Interviewer: The target is a DUF2931 family protein from an unclassified Bermanella: MVQKLKQLFLSALLLNLLGCATTIDYMVVGTGTHRDNKVHAGIIEFDNKWTAIGGIMTCCWEWATGTQGIYDTPPPKSVYVKWYDYEPGIYYEATLSLSENLYELATNIPPYHRGVEEVKSHPYLIIGFGENGEVVVWISNSARDGNKTGRVLHEVGRAQAKVVEKDTPRS

The starting antibody Fv, numbered sequentially along each chain, is: VH: DVQLQESGPSLVKPSQTLSLTCSVTGDSSRFVIWSWIRKFPGNRLEYMGYVFYDGRTYYNPSLKSRISITRDTSKNQYYLDLNSVTTEDTATYYCANGLGLYWGQGTLVTVSA VL: DIVLTQSPATLSVTPGNSVSLSCRASQSVSKFLHWYQQKSHESPRLLIKFTSKSVSGIPSRFSGSGSGTDFTLSINSVETEDFGMYFCQQDWSFPYTFGGGTKLEIK

A model of the two together, with the target as the first chain:
């Protein structure tokens, strides 16, 4: 608590001295797909600047699997994704604009509960690769549901991807 | 349609590296996964590994210290290297696309002294 | 590794009769179970994908069923060209694995 508050204060002070830049201190990026589906995310790129780890996933909708911690990141405004959906054998591509309130949602993540225990959490940015080219992005206070109450899941982006060939230049 | 053909030596000595090439012709632009599969004497098939279009590779753990799958996208060729072979590596080697709609004809590789 | 157990190992059949080939997975492979045929001196041929989906160019007498861990390939009215080896294969969980095969032979 005190260390995080101290870090937030120092970050705000530096912004005032050097100009305005807002950052999220720590955020987890994760991915998922529907149960009994299989996808391979080849590209996940935020703001044309930094990438998240993709790979193969077989579960679960609205969950963060294959997670990666990101420090001191400006709130992402967009994400470019390319993924392969194994069953139809189709490669999809989309660029999503992310909600302008993403920073507010991420920095005001509520706790959740495990029985009577209140659990302080960090923001999870979850990318869901759906059926028929659907892709959704959420901010959540938890990697997954189950054995807890008070999970929140805020949609911050949605797109319908287009079918592409593997060698198609980025649009 | 897509055509695949394996090429390489039919005889390899123990402890050497087995190197095979898969040449892909035709309109393969929509296929993103290219696999190597082998069939041992006695009709046992083993999925050796694959390469995804972005260069990521996935190897059967039974082979991961010995296997390398690489590609040359400009030639539309996919390569298998299997190091430190023994007589137990004698098999017919196939390349295929990810779901196995298209297979090469297979090439028998014998490992013997 | 997911082990696929095929039974029977050999199936003798008179042409015109129908048969069922079994594939059992050691753990769930969802619907990601595929069937191949391989005749002598030929490459494997995909017959059925994703448990039960047809493949273009495959005779309709081939069908698949099952889910999770128990899968069946059915051949309605076996023809002489159907004799050979049949393999199931899963690509749900890596490493992908094949069954040991069922040999279909003339009775």
């Amino acid at each position: 608590m005190v260390q995080k508050l101290k870090q937030l204060f120092l970050s705000a002070l530096l912004l005032n001295l050097l100009g305005c830049a807002t950052t999220i201190d720590y955020m987890v990026v994760g991915t998922g797909t529907h149960r009994d589906n299989k996808v391979h995310a080849g590209i996940i790129e935020f703001d044309n600047k930094w990438t998240a780890i993709g790979g193969i996933m077989t579960c679960c909708w609205e969950w963060a699997t294959g997670t990666q911690g990101i420090y001191d990141t400006p709130p992402p405004k967009s994400v470019y994704v390319k993924w392969y959906d194994y069953e139809p054998g189709i490669y999809y591509e989309a660029t999503l604009s992310l909600s302008e309130n993403l920073y507010e949602l991420a920095t005001n993540i509520p706790p959740y509960h495990r029985g009577v225990e209140e659990v302080k959490s960090h923001p999870y940015l979850i990318i869901g690769f759906g059926e028929n080219g659907e892709v959704v992005v959420w901010i959540s206070n938890s990697a997954r549901d189950g054995n807890k109450t008070g999970r929140v899941l805020h949609e911050v982006g949605r797109a319908q991807a287009k079918v592409v060939e593997k060698d198609t230049p980025r649009s | 349609d897509v055509q695949l053909q394996e090429s390489g030596p039919s005889l390899v000595k123990p402890s050497q590296t087995l190197s095979l090439t898969c040449s892909v012709t035709g309109d393969s632009s929509r296929f993103v996964i290219w696999s190597w599969i082998r069939k041992f004497p006695g009709n046992r098939l083993e999925y050796m590994g694959y390469v995804f279009y972005d260069g990521r590779t996935y190897y059967n753990p039974s082979l991961k210290s010995r296997i390398s799958i690489t590609r040359d996208t400009s030639k539309n060729q996919y390569y298998l290297d299997l190091n430190s072979v023994t007589t137990e590596d004698t098999a017919t080697y196939y390349c295929a696309n990810g779901l196995g709609l298209y297979w090469g004809q297979g090439t028998l590789v014998t490992v013997s002294a | 590794d997911i082990v696929l157990t095929q039974s029977p190992a050999t199936l003798s059949v008179t042409p015109g009769n129908s048969v069922s080939l079994s594939c059992r997975a050691s753990q769930s492979v969802s619907k990601f179970l595929h069937w191949y045929q391989q005749k002598s001196h030929e490459s494997p041929r995909l017959l059925i994908k994703f448990t039960s989906k047809s493949v273009s160019g495959i005779p309709s007498r081939f069908s698949g069923s099952g889910s999770g861990t128990d899968f069946t390939l059915s051949i309605n009215s076996v023809e002489t060209e159907d004799f050979g080896m049949y393999f199931c294969q899963q690509d749900w969980s890596f490493p992908y694995t094949f069954g040991g095969g069922t040999k279909l032979e003339i009775k």

Designer: Every structure and outcome here comes from a computer model, not a laboratory measurement.

Interviewer: What happens with heavy-chain S28Q in CDR-H1 and light-chain F32H in CDR-L1?

Designer: That variant scores far below the starting design. Ser28 originally grazes target Lys166, while Phe32 rests against target Lys38. Histidine offers a lysine's hydrocarbon stem a smaller, more polar ring, but with no reliable pose, neither change can be singled out.

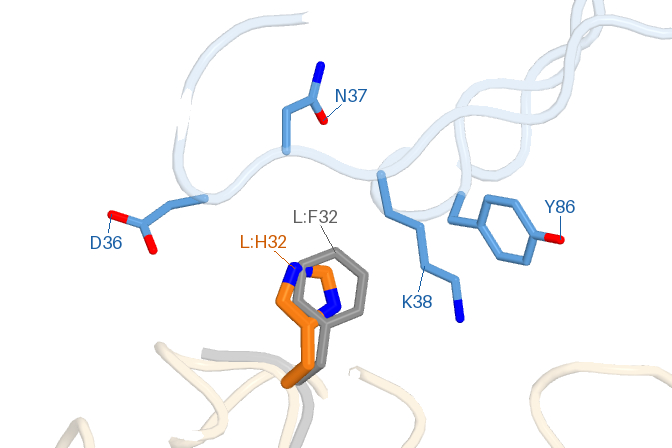
Light-chain F32H, overlaid on the earlier pose near target Lys38, with the old side chain gray, the new one orange and target residues blue. The close-ups each come from a single predicted structure, whose polar contacts are dashed; the discussion ignores those that don't recur across predictions.

Interviewer: And heavy-chain S28K and V32I in CDR-H1, with Y58F in CDR-H2?

Designer: The result is a much poorer predicted binder. In the starting design, Val32 nestles against target Tyr84, Tyr91 and Lys166, and Tyr58 hydrogen-bonds to target His40. Isoleucine adds bulk, phenylalanine lacks the bonding hydroxyl, and Lys28 could repel Lys166. These remain possibilities, since the model cannot place the variant confidently.

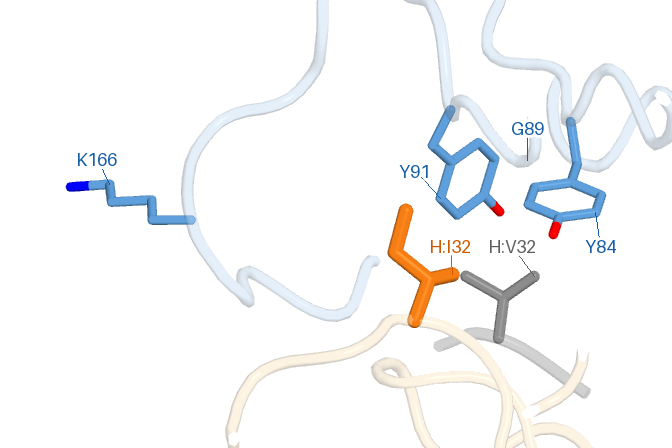
Heavy-chain V32I beside target Tyr84, Tyr91 and Lys166.

Interviewer: What about light-chain S30L and F32W, both in CDR-L1?

Designer: The modelled interface deteriorates sharply, leaving no dependable pose. Leucine cannot reproduce Ser30's hydrogen bond to target Asp36, and tryptophan may be too large for Phe32's place against target Lys38.

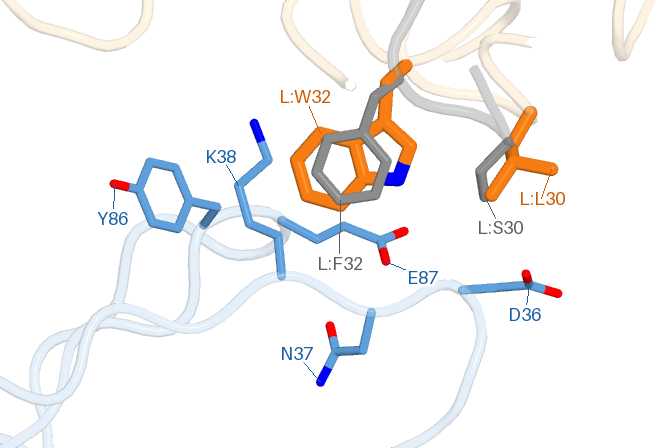
Light-chain S30L and F32W near target Asp36 and Lys38.

Interviewer: Suppose heavy-chain Y53W in CDR-H2 is paired with light-chain W92E in CDR-L3.

Designer: By the model, it is far less likely to bind. Tyr53 starts out hydrogen-bonded to target Tyr91, and Trp92 lies against target Asp36 and Thr58. The new contacts are uncertain, but Trp53 lacks the hydroxyl, and Glu92 would swap a broad ring for a negative charge near an aspartate.

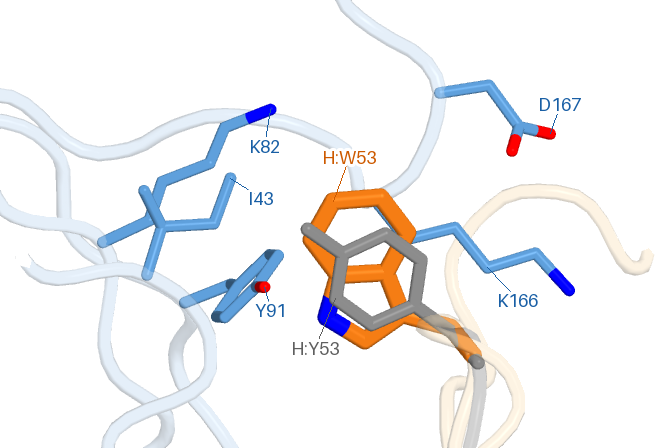
Heavy-chain Y53W, overlaid on the earlier pose near target Tyr91 and Lys166.

Interviewer: How do heavy-chain Y58S and light-chain W92Q fare?

Designer: They score well below the starting design, again without a trustworthy pose. Tyr58 covers target His40 and Ile56, and Trp92 covers target Asp36 and Thr58. Replacing both rings with smaller polar groups plausibly sacrifices too much packing.

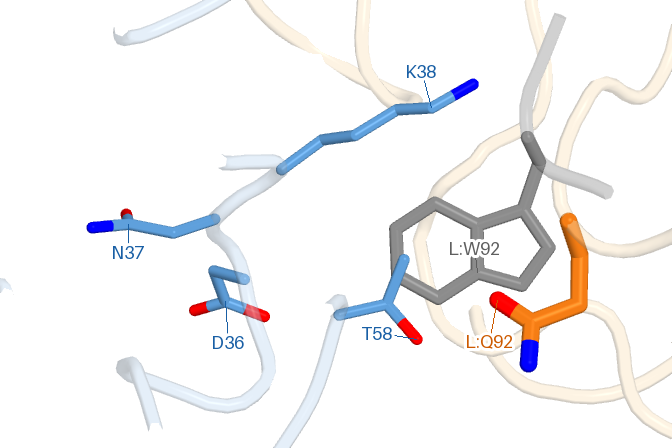
Light-chain W92Q beside target Asp36 and Thr58.

Interviewer: What follows from heavy-chain S29G in CDR-H1 and F52Y in CDR-H2?

Designer: Predicted binding falls steeply. Glycine removes the side chain that hydrogen-bonds to target Glu165. Phe52 sits against target His40 and Tyr84, where an added hydroxyl might lack room or a partner, though the pose is too uncertain to tell.

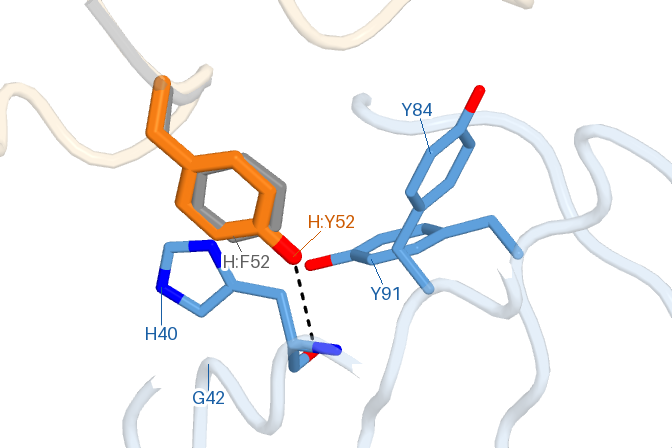
Heavy-chain F52Y near target His40 and Tyr84.

Interviewer: Take heavy-chain R30T in CDR-H1, Y58N in CDR-H2 and L101V in CDR-H3.

Designer: This is a poorer predicted binder, so the starting design remains the current lead. Neither Arg30 nor Leu101 touches the target consistently beforehand. That makes losing the Tyr58 ring against target His40 and Ile56 a natural suspect, but no firm pose confirms it.

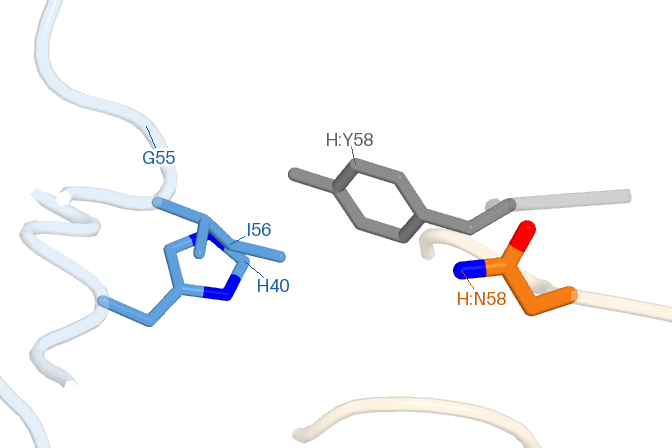
Heavy-chain Y58N beside target His40 and Ile56.

Interviewer: What does heavy-chain I33F in CDR-H1 do alone?

Designer: The modelled interface improves, and this variant becomes the current lead. Ile33 contacts target Tyr84 and Tyr86, whereas Phe33 settles against Tyr86. Heavy-chain Asp54 picks up packing on target Gly42, while heavy-chain Ser29 and Tyr53 lose their hydrogen bonds to Glu165 and Tyr91. An aromatic ring may suit this tyrosine-rich surface, although the contacts alone do not explain the gain.

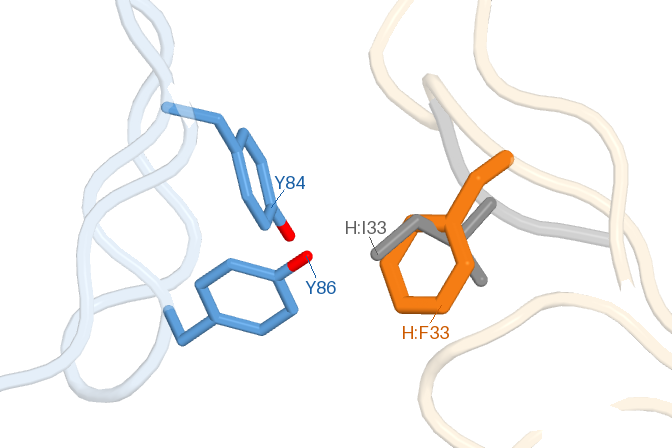
Heavy-chain I33F beside target Tyr84 and Tyr86.

Interviewer: With Phe33 in place, what about heavy-chain R30P and F52W?

Designer: The variant scores below the current lead. Pro30 only brushes target Glu165 and Lys166. Trp52 keeps the contacts with target His40 and Tyr84 and reaches Tyr86, and other heavy-chain residues gain contact with Lys166. However, heavy-chain Asp54 leaves target Gly42, and Arg56 loses its hydrogen bond to the backbone of target Ala41. The larger ring may displace its neighbors in CDR-H2.

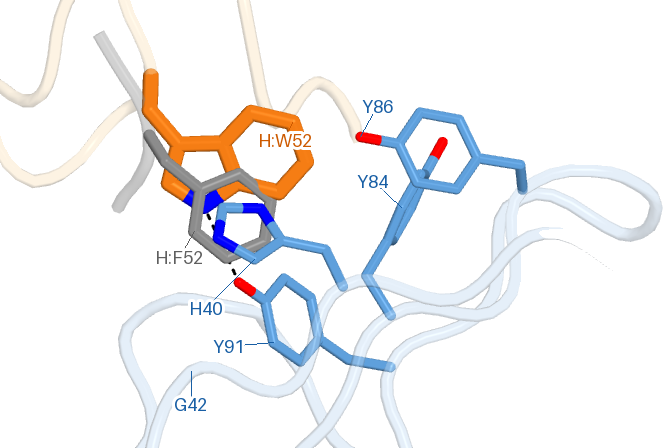
Heavy-chain F52W among target His40, Tyr84 and Tyr86.

Interviewer: And if heavy-chain F52W comes with D54R, also in CDR-H2?

Designer: By the model, binding is less likely than for the current lead. Trp52 still meets target His40 and Tyr84, but Arg54 only skims target Gly42 and Ile43, where Asp54 lay against Gly42. CDR-H1 gains contacts with Lys166, yet the Arg56 bond to Ala41 disappears again. That repetition hints that tryptophan disturbs the loop, though it is never tested alone.

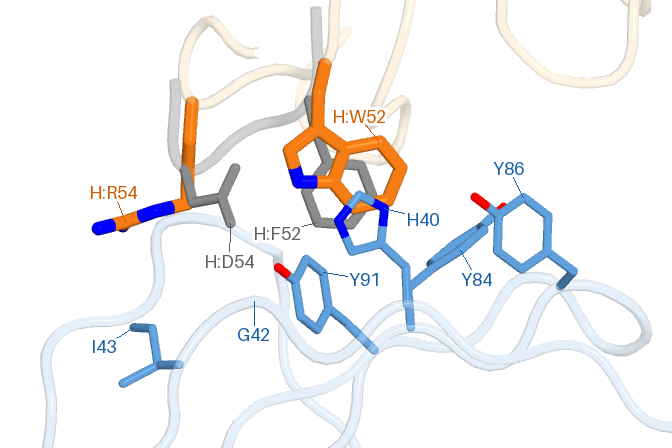
Heavy-chain F52W and D54R near target His40, Gly42, Ile43 and Tyr84.

Interviewer: How about light-chain F50L and K53E in CDR-L2?

Designer: The modelled interface deteriorates. Leu50 touches target Glu87 as Phe50 does, but Glu53 replaces a salt bridge to Glu87 with a like charge, a probable source of repulsion. Light-chain Ser30 also loses its bond to target Asp36, and new packing elsewhere on Tyr84 and Tyr86 does not compensate.

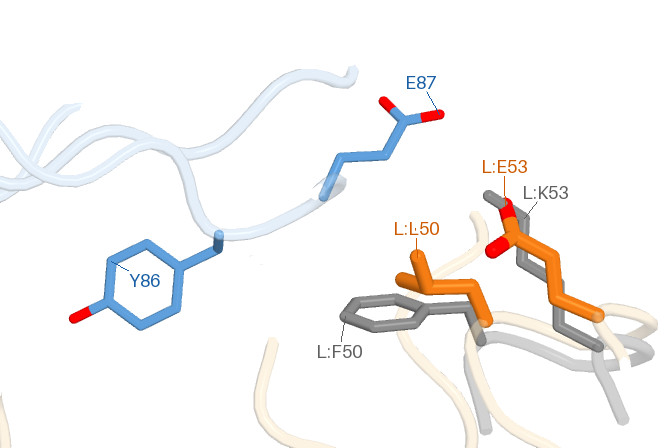
Light-chain F50L and K53E beside target Glu87.

Interviewer: What comes of heavy-chain Y53E in CDR-H2 and L99Q in CDR-H3?

Designer: Together they make a better predicted binder, which becomes the current lead. In the previous lead, Tyr53 and Leu99 make only glancing contact. Glu53 now hydrogen-bonds to target Tyr91 and lies against Tyr91 and Lys166, despite the like charge of nearby Asp167. Gln99 bonds to target Tyr84 and the backbone of Tyr86, using an amide that leucine lacks. Heavy-chain Ser28 and Ser29 also bond to target Lys166 and Glu165, respectively. Polar groups seem to suit these tyrosine edges, but the changes' separate contributions are unknown.

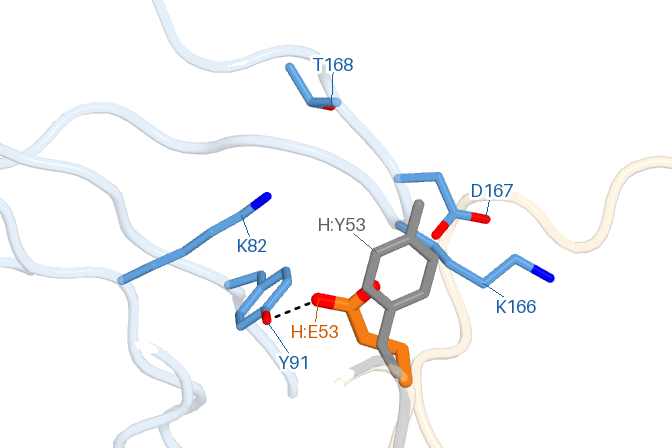
Heavy-chain Y53E near target Tyr91, Lys166 and Asp167.

Interviewer: From there, what do heavy-chain S29K and F52L do?

Designer: They score far below the current lead. Lys29 still touches target Glu165, but forms no salt bridge and loses serine's hydrogen bonds to Glu165 and the Lys166 backbone. Leu52 retains target His40 while giving up Tyr84 and Tyr91. Heavy-chain Ser28 and Arg56 lose bonds too, suggesting that both loops sit less snugly.

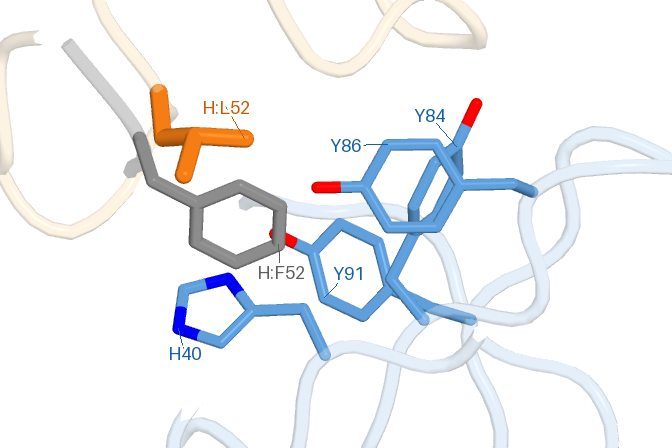
Heavy-chain F52L near target His40, Tyr84 and Tyr91.

Interviewer: Consider heavy-chain F31Y in CDR-H1 with Y58H.

Designer: It scores about level with the current lead and is not carried forward. Position 31 just grazes target Lys166 either way. His58 keeps the packing on target Ile56 but not His40, and heavy-chain Gln99 loses its bond to the Tyr86 backbone. A smaller polar ring appears tolerable at 58, at least in this pairing.

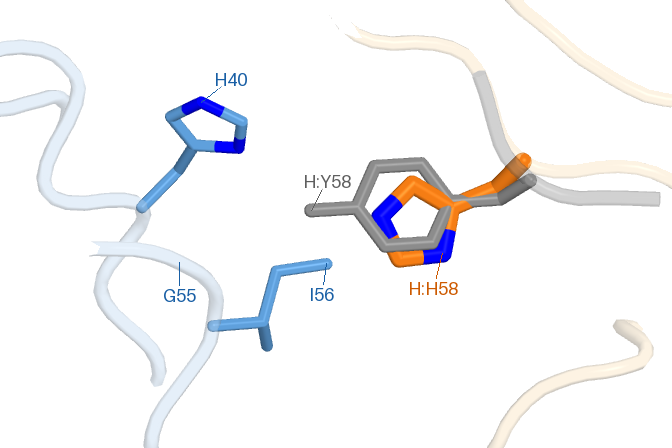
Heavy-chain Y58H beside target His40 and Ile56.

Interviewer: What about light-chain K31L in CDR-L1 with F50L?

Designer: That gives a much poorer predicted binder. Lys31 forms a salt bridge with target Glu87, whereas Leu31 finds no lasting contact. Leu50 still touches Glu87. Other CDR-L1 residues gain contacts, but heavy-chain Ser28 and Ser29 lose their bonds to target Lys166 and Glu165. Removing the positive charge is a plausible cause, although both variants that remove a lysine here also carry F50L.

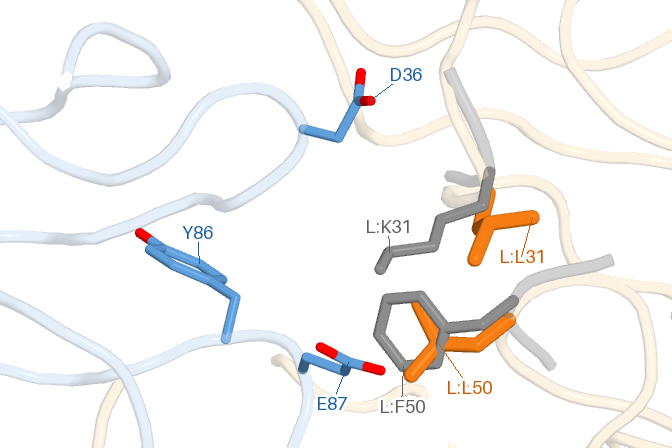
Light-chain K31L and F50L near target Glu87.

Interviewer: And heavy-chain F52M by itself?

Designer: The model rates it less likely to bind. Met52 touches target His40 but misses Tyr84 and Tyr91, which Phe52 reaches. Heavy-chain Tyr58 regains a bond to His40, while Ser28 and Ser29 lose theirs to Lys166 and Glu165. This isolated change suggests that a flexible hydrophobic chain cannot match the phenyl ring's shape.

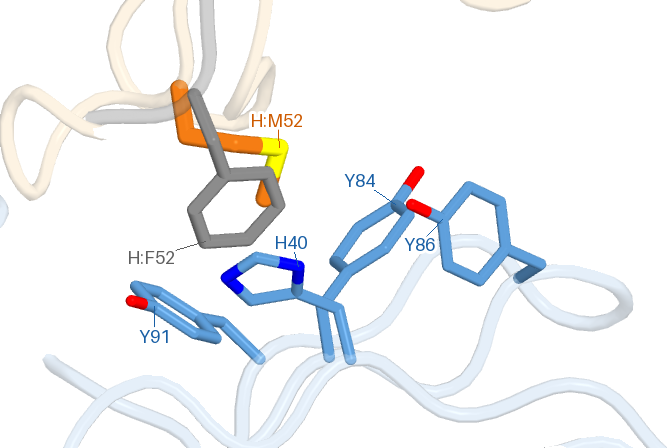
Heavy-chain F52M near target His40, Tyr84 and Tyr91.

Interviewer: What happens with heavy-chain Y50S, D54T and R56Q, all in CDR-H2?

Designer: The modelled interface improves, making this the current lead. Tyr50 only brushes target Ile56 and Tyr86, and Ser50 makes no consistent contact. Thr54 trades aspartate's hydrogen bond to target His40 for packing on Gly42 and Ile43. Gln56 keeps arginine's contact with His40 and its bond to the Gly42 backbone, though not to Ala41.

Meanwhile, heavy-chain Glu53 gains a salt bridge with target Lys82, and Tyr58 bonds to His40. Heavy-chain Ser28 and Gln99 lose their bonds to Lys166 and the Tyr86 backbone, and Phe52 leaves Tyr84, so those contacts seem dispensable here. The loop may simply fit better, but no single change can take the credit.

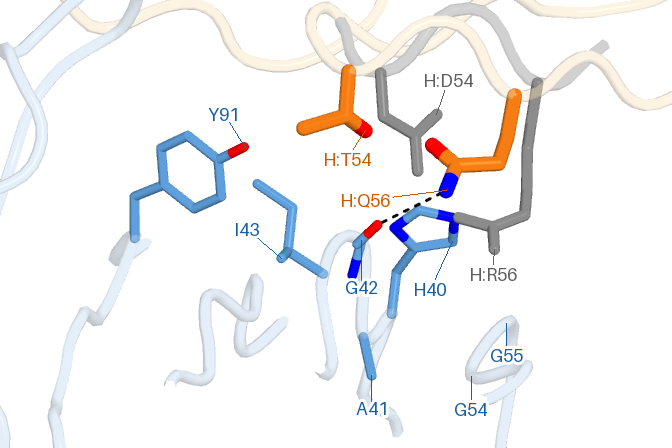
Heavy-chain D54T and R56Q near target His40, Gly42 and Ile43.

Interviewer: Which design is best overall?

Designer: That last variant, which scores far above the starting design and has a confidently predicted interface. It carries heavy-chain I33F, Y50S, Y53E, D54T, R56Q and L99Q, with the light chain unchanged: VH: DVQLQESGPSLVKPSQTLSLTCSVTGDSSRFVFWSWIRKFPGNRLEYMGSVFETGQTYYNPSLKSRISITRDTSKNQYYLDLNSVTTEDTATYYCANGQGLYWGQGTLVTVSA VL: DIVLTQSPATLSVTPGNSVSLSCRASQSVSKFLHWYQQKSHESPRLLIKFTSKSVSGIPSRFSGSGSGTDFTLSINSVETEDFGMYFCQQDWSFPYTFGGGTKLEIK

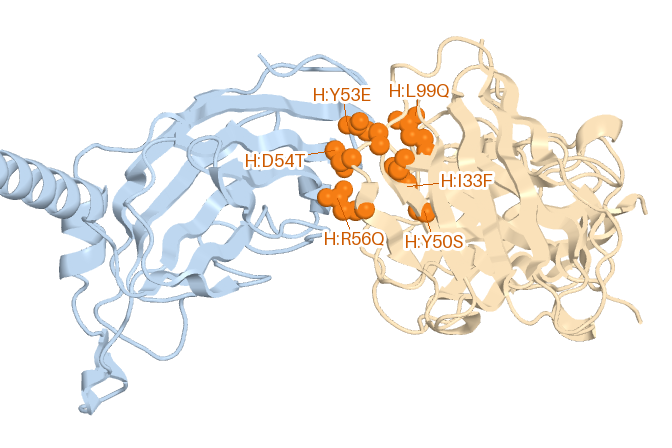
The final complex, with the target pale blue, the binder pale orange and side chains that differ from the start as orange spheres.

Interviewer: So what does this target want from a binder?

Designer: The predictions favor packing and polar contacts together around target Tyr84, Tyr86 and Tyr91. On the heavy chain, Val32 and Phe33 supply the packing, while Glu53 and Gln99 supply hydrogen bonds, with Glu53 also pairing with target Lys82. Around target His40, they favor heavy-chain Phe52, a ring at 58, and neutral Thr54 and Gln56 along the neighboring strand. Heavy-chain Ser29 and Arg30 meet target Glu165 in the final model.

On the light chain, they favor keeping Lys31, Lys53 and Phe50 around target Glu87, Ser30 and Trp92 at target Asp36, and Phe32 against target Lys38, which light-chain Asp91 and Tyr96 also hydrogen-bond.

They disfavor removing or reversing the positive charges near Glu87, replacing heavy-chain Phe52 with larger or nonaromatic side chains, and stripping the rings from heavy-chain 58 or light-chain 92. Most of this evidence comes from combined changes, and only heavy-chain positions 33 and 52 are tested alone.